Ranked variants of a minibinder against an alphaproteobacterial isomerase

A surface that mixes hydrocarbon, charged side chains and exposed backbone poses a difficult chemical problem: a binder has to cover the nonpolar parts without stranding polar groups away from water or a partner. The site considered here, formed from helices, strands and a loop, was such a surface. It belonged to (4S)-4-hydroxy-5-phosphonooxypentane-2,3-dione isomerase from Alphaproteobacteria, and the binder was a helical protein of 90 residues. Every structure and binding outcome below was computed, and none came from experiment.

Target sequence: MLIQMVNIKVKEGHAAEFLEAFRINYEGTRSEPGNLRFDVLRDPQDENTFLIYEVFRSAEALEDHRRTEHYKECVRIIDPILAGPRTKVYYNAEMADFL

Starting binder sequence: GLPPLSPGQQEIVVDRLRAALRRAAREASPDGRRVSDAAVRQAVEEFFRLSFDEREQLAIEAVARERLGTSDPVEFARVLAREQGIEVTN

Predicted structure:
């Protein structure tokens, strides 16, 4: 079980472009046998700030995810519109609906 | 800049590198127990190329320095592969 929270800020005026790229990545990611959760969340106080809540069955599943075409295409699209580097924080699941 | 990854977070990044090396070995041999040195180097390069968070490379380098006295991520990856029972060949 590998849980990561990905924080993403996009340049002003680019949130719609970001969400379209992530719709494609979301649909592809939810089809992966190793993905248990992939939530795209937006800060209600900053329309350009997002949190991606991701759960994978294993480190192997996450590395497989990063090698998919839907992941690579999403990265290619969002890289030029990032307001800064993306960050990741990992967690352990103690109590969760996907356990 | 960004705060550095905690030791616990660094351990997870190392575990992800271990998984990438197991994947490379499975692609290189039928039993997943052998991988060339060139394939290890390629796996490390791909691991960092796919990363968004520059702190992941810094974490690998920091753990490598602490454990082996080298910040070379490829040298560290060879050690990680061998610890998992994967033979690194020339």
């Amino acid at each position: 079980m590998l849980i990561q929270m990905v924080n993403i800020k996009v340049k002003e005026g680019h949130a719609a472009e970001f969400l379209e790229a992530f719709r494609i990545n979301y649909e592809g990611t939810r089809s992966e046998p190793g993905n248990l959760r992939f939530d795209v969340l937006r800060d209600p106080q900053d329309e350009n700030t997002f949190l991606i809540y991701e759960v994978f069955r294993s480190a192997e599943a996450l590395e497989d995810h990063r090698r998919t075409e839907h992941y690579k295409e999403c990265v290619r699209i969002i890289d030029p519109i990032l307001a800064g580097p993306r960050t990741k924080v990992y967690y352990n699941a103690e109590m969760a609906d996907f356990l | 800049g960004l705060p550095p990854l905690s030791p616990g977070q660094q351990e997870i990044v190392v575990d992800r590198l271990r998984a990438a090396l197991r994947r490379a070995a499975r692609e290189a041999s039928p039993d997943g127990r052998r991988v060339s040195d060139a394939a290890v180097r390629q796996a490390v390069e791909e691991f960092f190329r796919l990363s968004f968070d520059e702190r992941e490379q810094l974490a690998i380098e920091a753990v490598a320095r602490e454990r082996l006295g080298t910040s070379d991520p490829v040298e560290f990856a060879r050690v990680l592969a061998r610890e998992q029972g994967i033979e690194v060949t020339n």

Each candidate was made by mutating the current lead, the best binder up to that point, which at first was the starting design.

The first candidate, R to H at position 16, was predicted to bind about as well as the starting design and was not kept. In the binder's first helix, R16 had lain against target L2, L62 and Y90, with a hydrogen bond to Y90 and a salt bridge to E63, but close to the target's positive R66 and K88. Histidine gave up both the polar bonds and the charge clash while adding contact with target A59, so gains and losses may have cancelled.

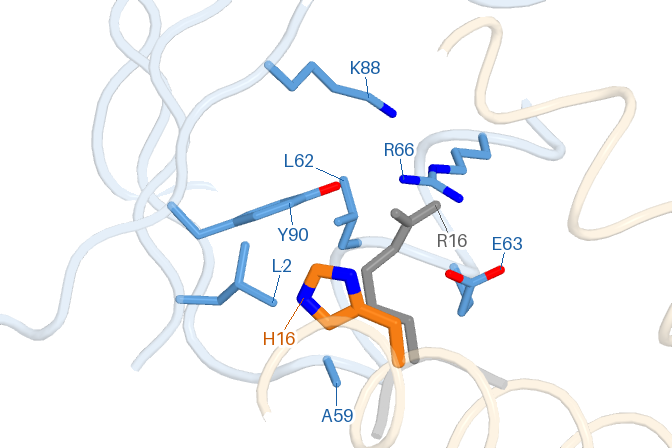
R to H at position 16, with the old side chain in gray, the new one in orange and target residues including L62, E63, R66, K88 and Y90 in blue. These views use one predicted model apiece and draw its polar contacts as dashes; the text goes by what most predictions agree on, which may be fewer bonds.

A candidate combining R to D at position 23 with F to E at position 52 was predicted to bind worse. Binder R23, in the first helix, had formed a salt bridge with target D64, while the binder's loop residue F52 had rested on target Y71, V75 and R86. The mutant could not be placed reliably on the target. Repulsion between the new aspartate and target D64 was plausible, but neither mutation could be singled out.

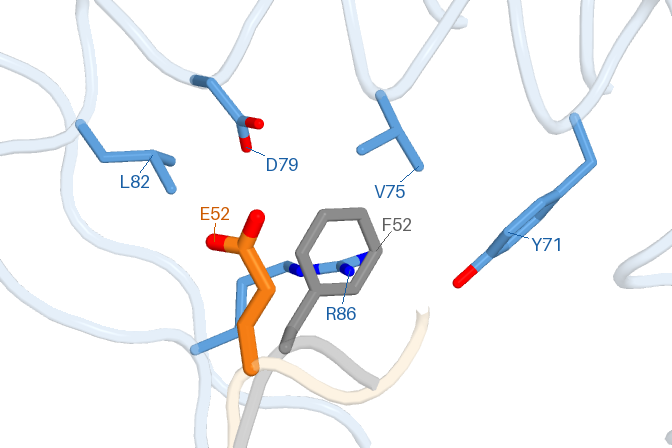
F to E at position 52, with target Y71, V75, D79, L82 and R86.

With Q to H at position 9 and F to D at position 47, predicted binding was also worse. Q9 in the binder's first helix had hydrogen-bonded to the backbone of target Y90, and F47 in its second helix had leaned on target E63. The modelled complex was too uncertain to show new contacts, although an aspartate beside that glutamate would be expected to repel it.

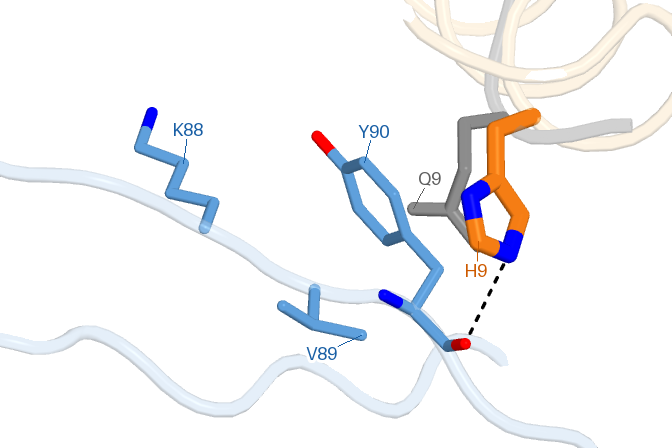
Q to H at position 9, with target K88, V89 and Y90.

Pairing R to Y at position 22 with F to M at position 52 gave a candidate predicted to bind worse. The former removed a first-helix charge that had paired with target E60, and the latter put a flexible chain in place of the ring beside target Y71 and V75. No dependable binding arrangement emerged, leaving the cause unresolved.

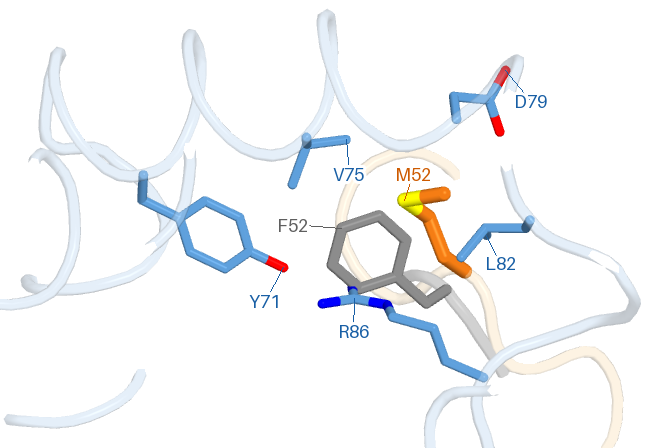
F to M at position 52, with target Y71, V75, D79, L82 and R86.

The candidate with R to L at position 16 was predicted to bind far better and became the current lead. Leucine surrendered arginine's bonds to target E63 and Y90 and settled against target A59, L62 and Y90. Elsewhere, binder E56 gained a salt bridge to target R66, and binder S51 a backbone hydrogen bond to target K88. This nonpolar patch, bordered by positive charges, probably suited an uncharged aliphatic side chain. Since histidine had also relieved the charge clash without benefit, leucine's shape and hydrophobicity seemed to matter too.

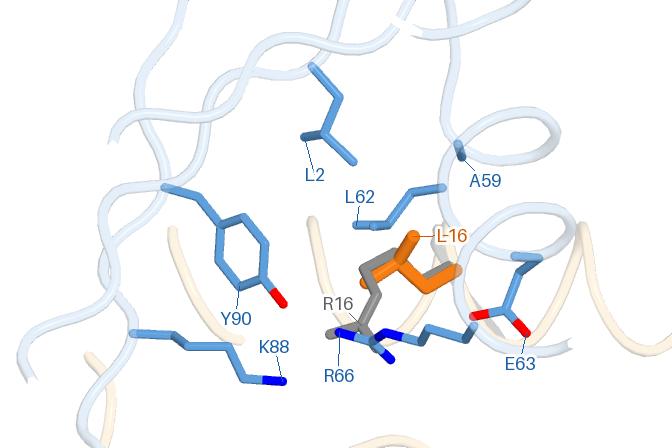
R to L at position 16, with target A59, L62, E63, R66, K88 and Y90.

Introducing L to V at position 16 together with E to Q at position 56 made predicted binding far worse. The shorter valine still touched target A59 and L62 but no longer reached Y90. In the binder's third helix, glutamine preserved the hydrogen bond to target Y90 but lacked the charge for salt bridges to target R66 and K88. Either loss, or both, could have accounted for the drop.

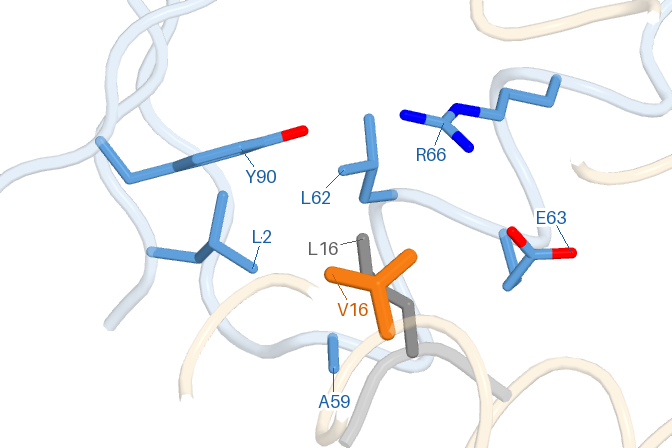
L to V at position 16, with target A59, L62, E63 and Y90.

A candidate carrying L to E at position 50 was predicted to bind worse. L50, in the binder's second helix, had nestled against target R66, R67 and K72. Glutamate retained the K72 contact and a backbone hydrogen bond to target Y71, but lost both arginines. Although positive at their tips, those target side chains have hydrocarbon stems, which leucine may have covered better.

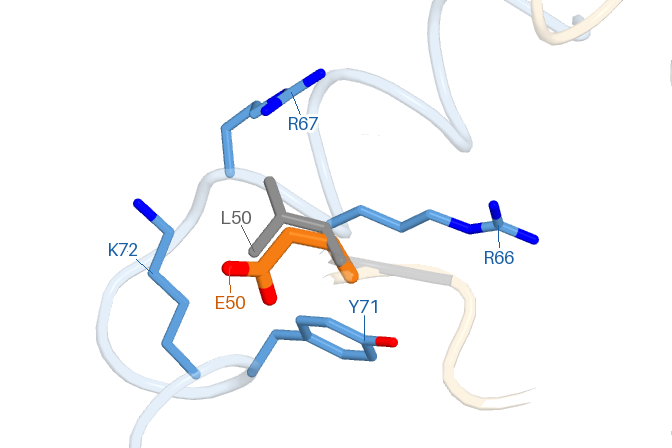
L to E at position 50, with target R66, R67, Y71 and K72.

Mutating L to V at position 2 left predicted binding essentially unchanged, and the current lead stood. In the binder's N-terminal loop, leucine had touched target P85 and T87, whereas valine reached only T87. The proline contact therefore appeared to contribute little.

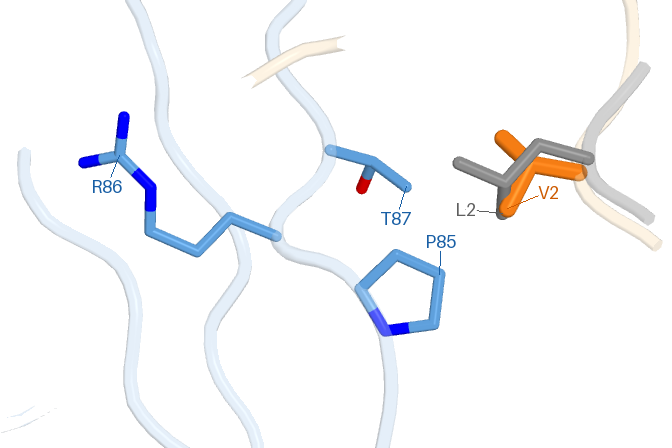
L to V at position 2, with target P85, R86 and T87.

The combination of L to Y at position 2 and D to Y at position 53 was predicted to bind far worse. Binder Y2 touched target T87 but not P85, and binder Y53, in the loop before the third helix, added target R86 to aspartate's contact with K88. Meanwhile, binder L16 parted from target Y90, and binder R55 lost its hydrogen bond to the target K88 backbone. The added bulk may have displaced neighbouring contacts, though the effects of the two tyrosines could not be separated.

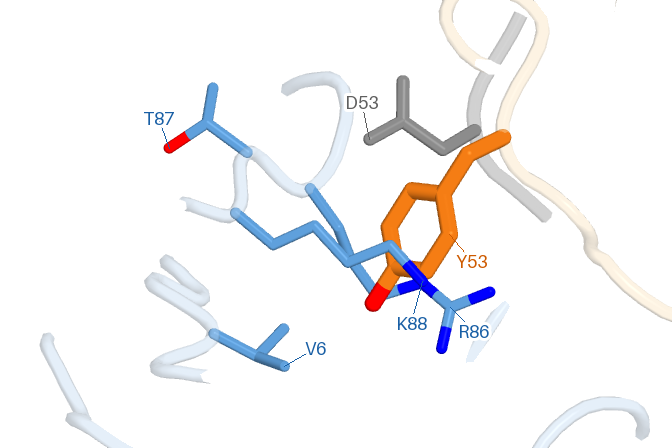
D to Y at position 53, with target V6, R86, T87 and K88.

With L to D at position 50, the binder was predicted to bind far worse. Aspartate formed a salt bridge to target R67, but leucine's packing against target R66, R67 and K72 disappeared, as did its backbone hydrogen bond to Y71. Binder Q9 and F47 also lost packing against target Y90 and E63, respectively. As with glutamate, a complementary charge seemed a poor substitute for nonpolar coverage.

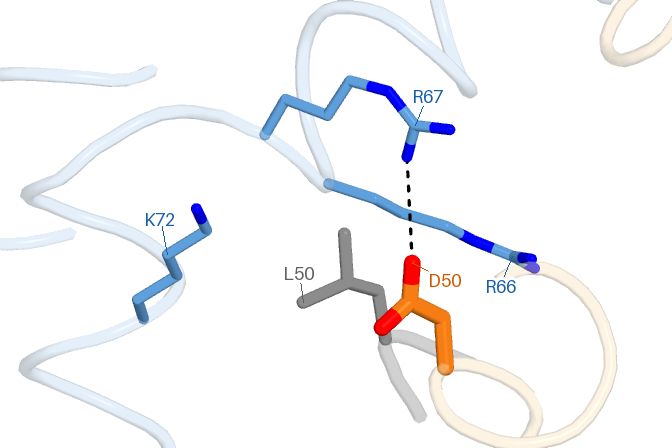
L to D at position 50, with target R66, R67 and K72.

A candidate bearing A to N at position 19 and F to D at position 52 was predicted to bind worse. Asparagine kept alanine's contacts from the first helix to target A59 and E60. Aspartate stayed against target V75 and formed a salt bridge with R86, but lost Y71 and sat near the target's negative D79. The salt bridge from binder E56 to target K88 also broke. Most visible changes centred on position 52, but a cost from asparagine could not be excluded.

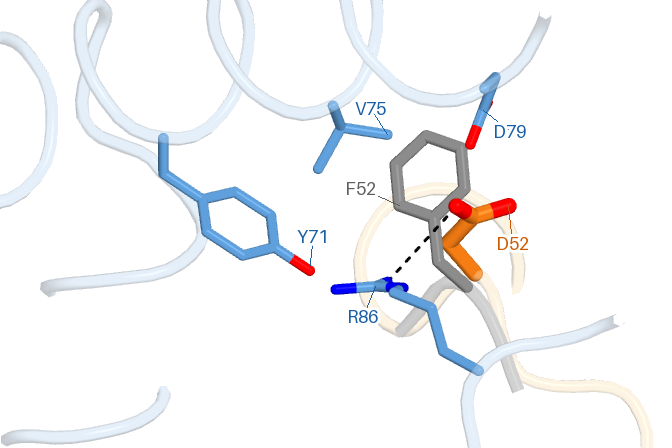
F to D at position 52, with target Y71, V75, D79 and R86.

Changing F to I at position 47 worsened predicted binding. The ring had lain against target E63, which isoleucine only grazed, and nearby binder L50 lost its hold on target R66 and R67. Hydrophobicity alone appeared insufficient here, and the ring's reach may have helped seat the second helix.

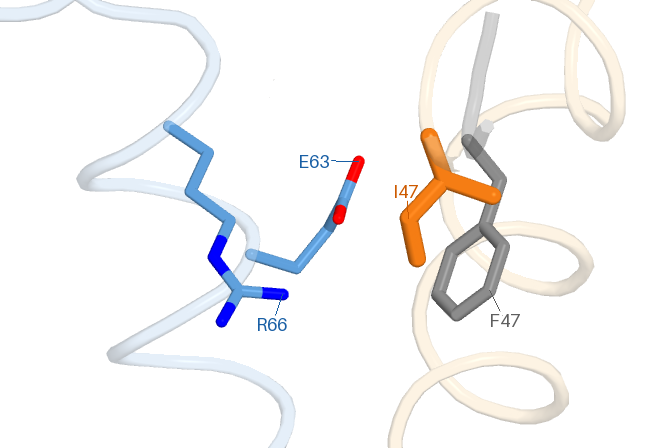
F to I at position 47, with target E63 and R66.

The candidate with I to V at position 12 was predicted to bind better and became the current lead, retaining binder L16. Both side chains extended from the first helix to rest on target Y90. The contacts did not explain why removing a methyl group helped.

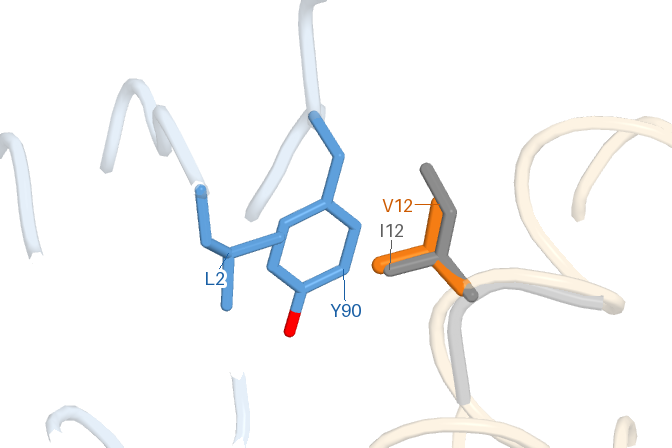
I to V at position 12, with target L2 and Y90.

Together, L to Q at position 5 and F to G at position 52 gave better predicted binding, and both were carried forward. Binder position 5, in a loop, only brushed target K88 before and after. Glycine gave up phenylalanine's contact with target V75 and a backbone hydrogen bond to R86, scarcely meeting the target at all. Its neighbour, binder D53, gained contact with target T87 and a hydrogen bond to the K88 backbone, and binder L16 reached target E63, although binder E56 lost its salt bridge to K88. A more flexible loop may have fitted the target strand better, but neither mutation was tested alone.

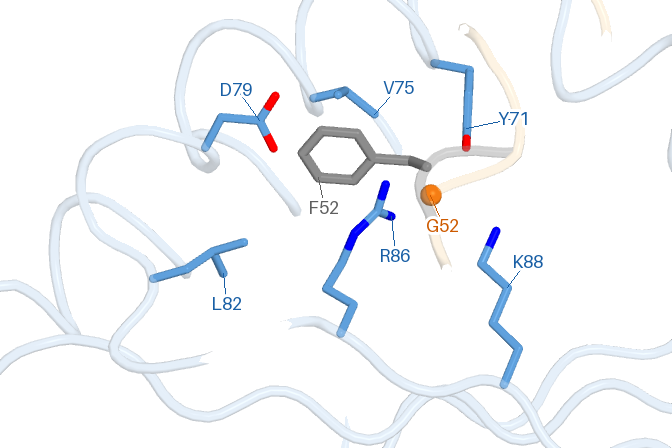
F to G at position 52, with target Y71, V75, R86 and K88.

A candidate with D to Q at position 53 was predicted to bind worse. Glutamine still touched target K88 but lost aspartate's hydrogen bond to its backbone, and neither it nor binder R55 stayed against target T87. The shorter aspartate probably matched the distance to this strand more closely.

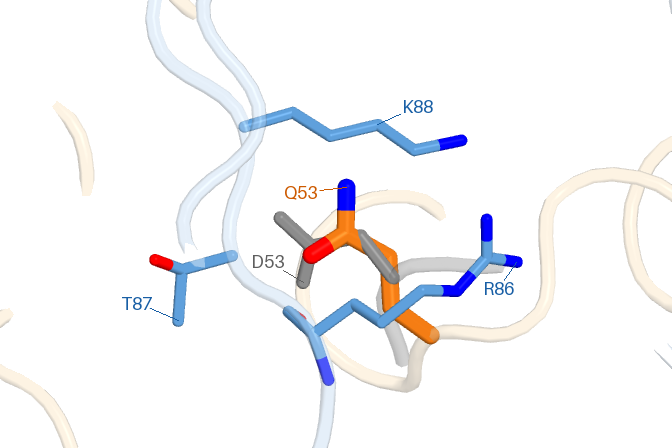
D to Q at position 53, with target R86, T87 and K88.

After mutation of L to M at position 16, the binder was predicted to bind worse. Methionine maintained contact with target A59, L62 and Y90 but exchanged E63 for R66, while binder A19 lost target A59. Leucine's compact, branched shape may have suited the patch better than a longer, more flexible chain.

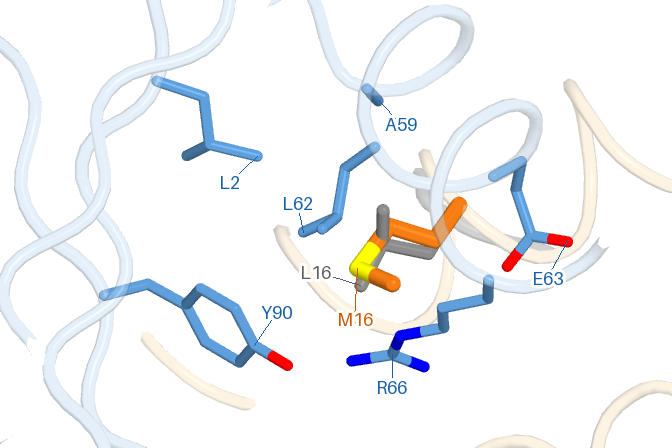
L to M at position 16, with target A59, L62, E63, R66 and Y90.

The best design overall carried L to Q at position 5, I to V at position 12, R to L at position 16 and F to G at position 52. It was predicted to bind far better than the starting design, and its interface was modelled with confidence.

Final binder sequence: GLPPQSPGQQEVVVDLLRAALRRAAREASPDGRRVSDAAVRQAVEEFFRLSGDEREQLAIEAVARERLGTSDPVEFARVLAREQGIEVTN

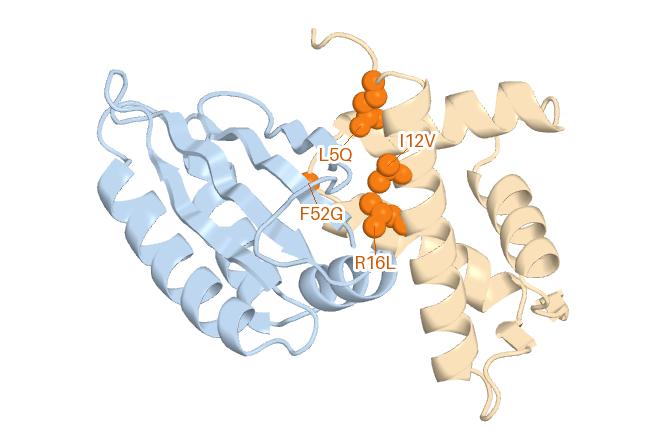
The whole final complex, with the target in pale blue, the binder in pale orange and the side chains that differed from the start as orange spheres.

Overall, the predictions favored leucine at binder position 16 against target A59, L62 and Y90, supported by binder V12 and Q9 around Y90. In the second helix, they favored phenylalanine at 47 over target E63 and leucine at 50 across target R66, R67 and K72. Along the target strand, they favored a short aspartate at 53, which joined binder R55 in hydrogen-bonding to the K88 backbone. Position 52 needed no ring, at least when glycine there accompanied glutamine at 5. The best model also paired binder R23, R26, E46 and E56 with target D64, E60, R67 and R66, respectively, although no candidate isolated these salt bridges. The predictions disfavored arginine, histidine or methionine in place of leucine at 16, isoleucine at 47, larger side chains at 53, and acids at 50, however inviting the nearby positive charges looked.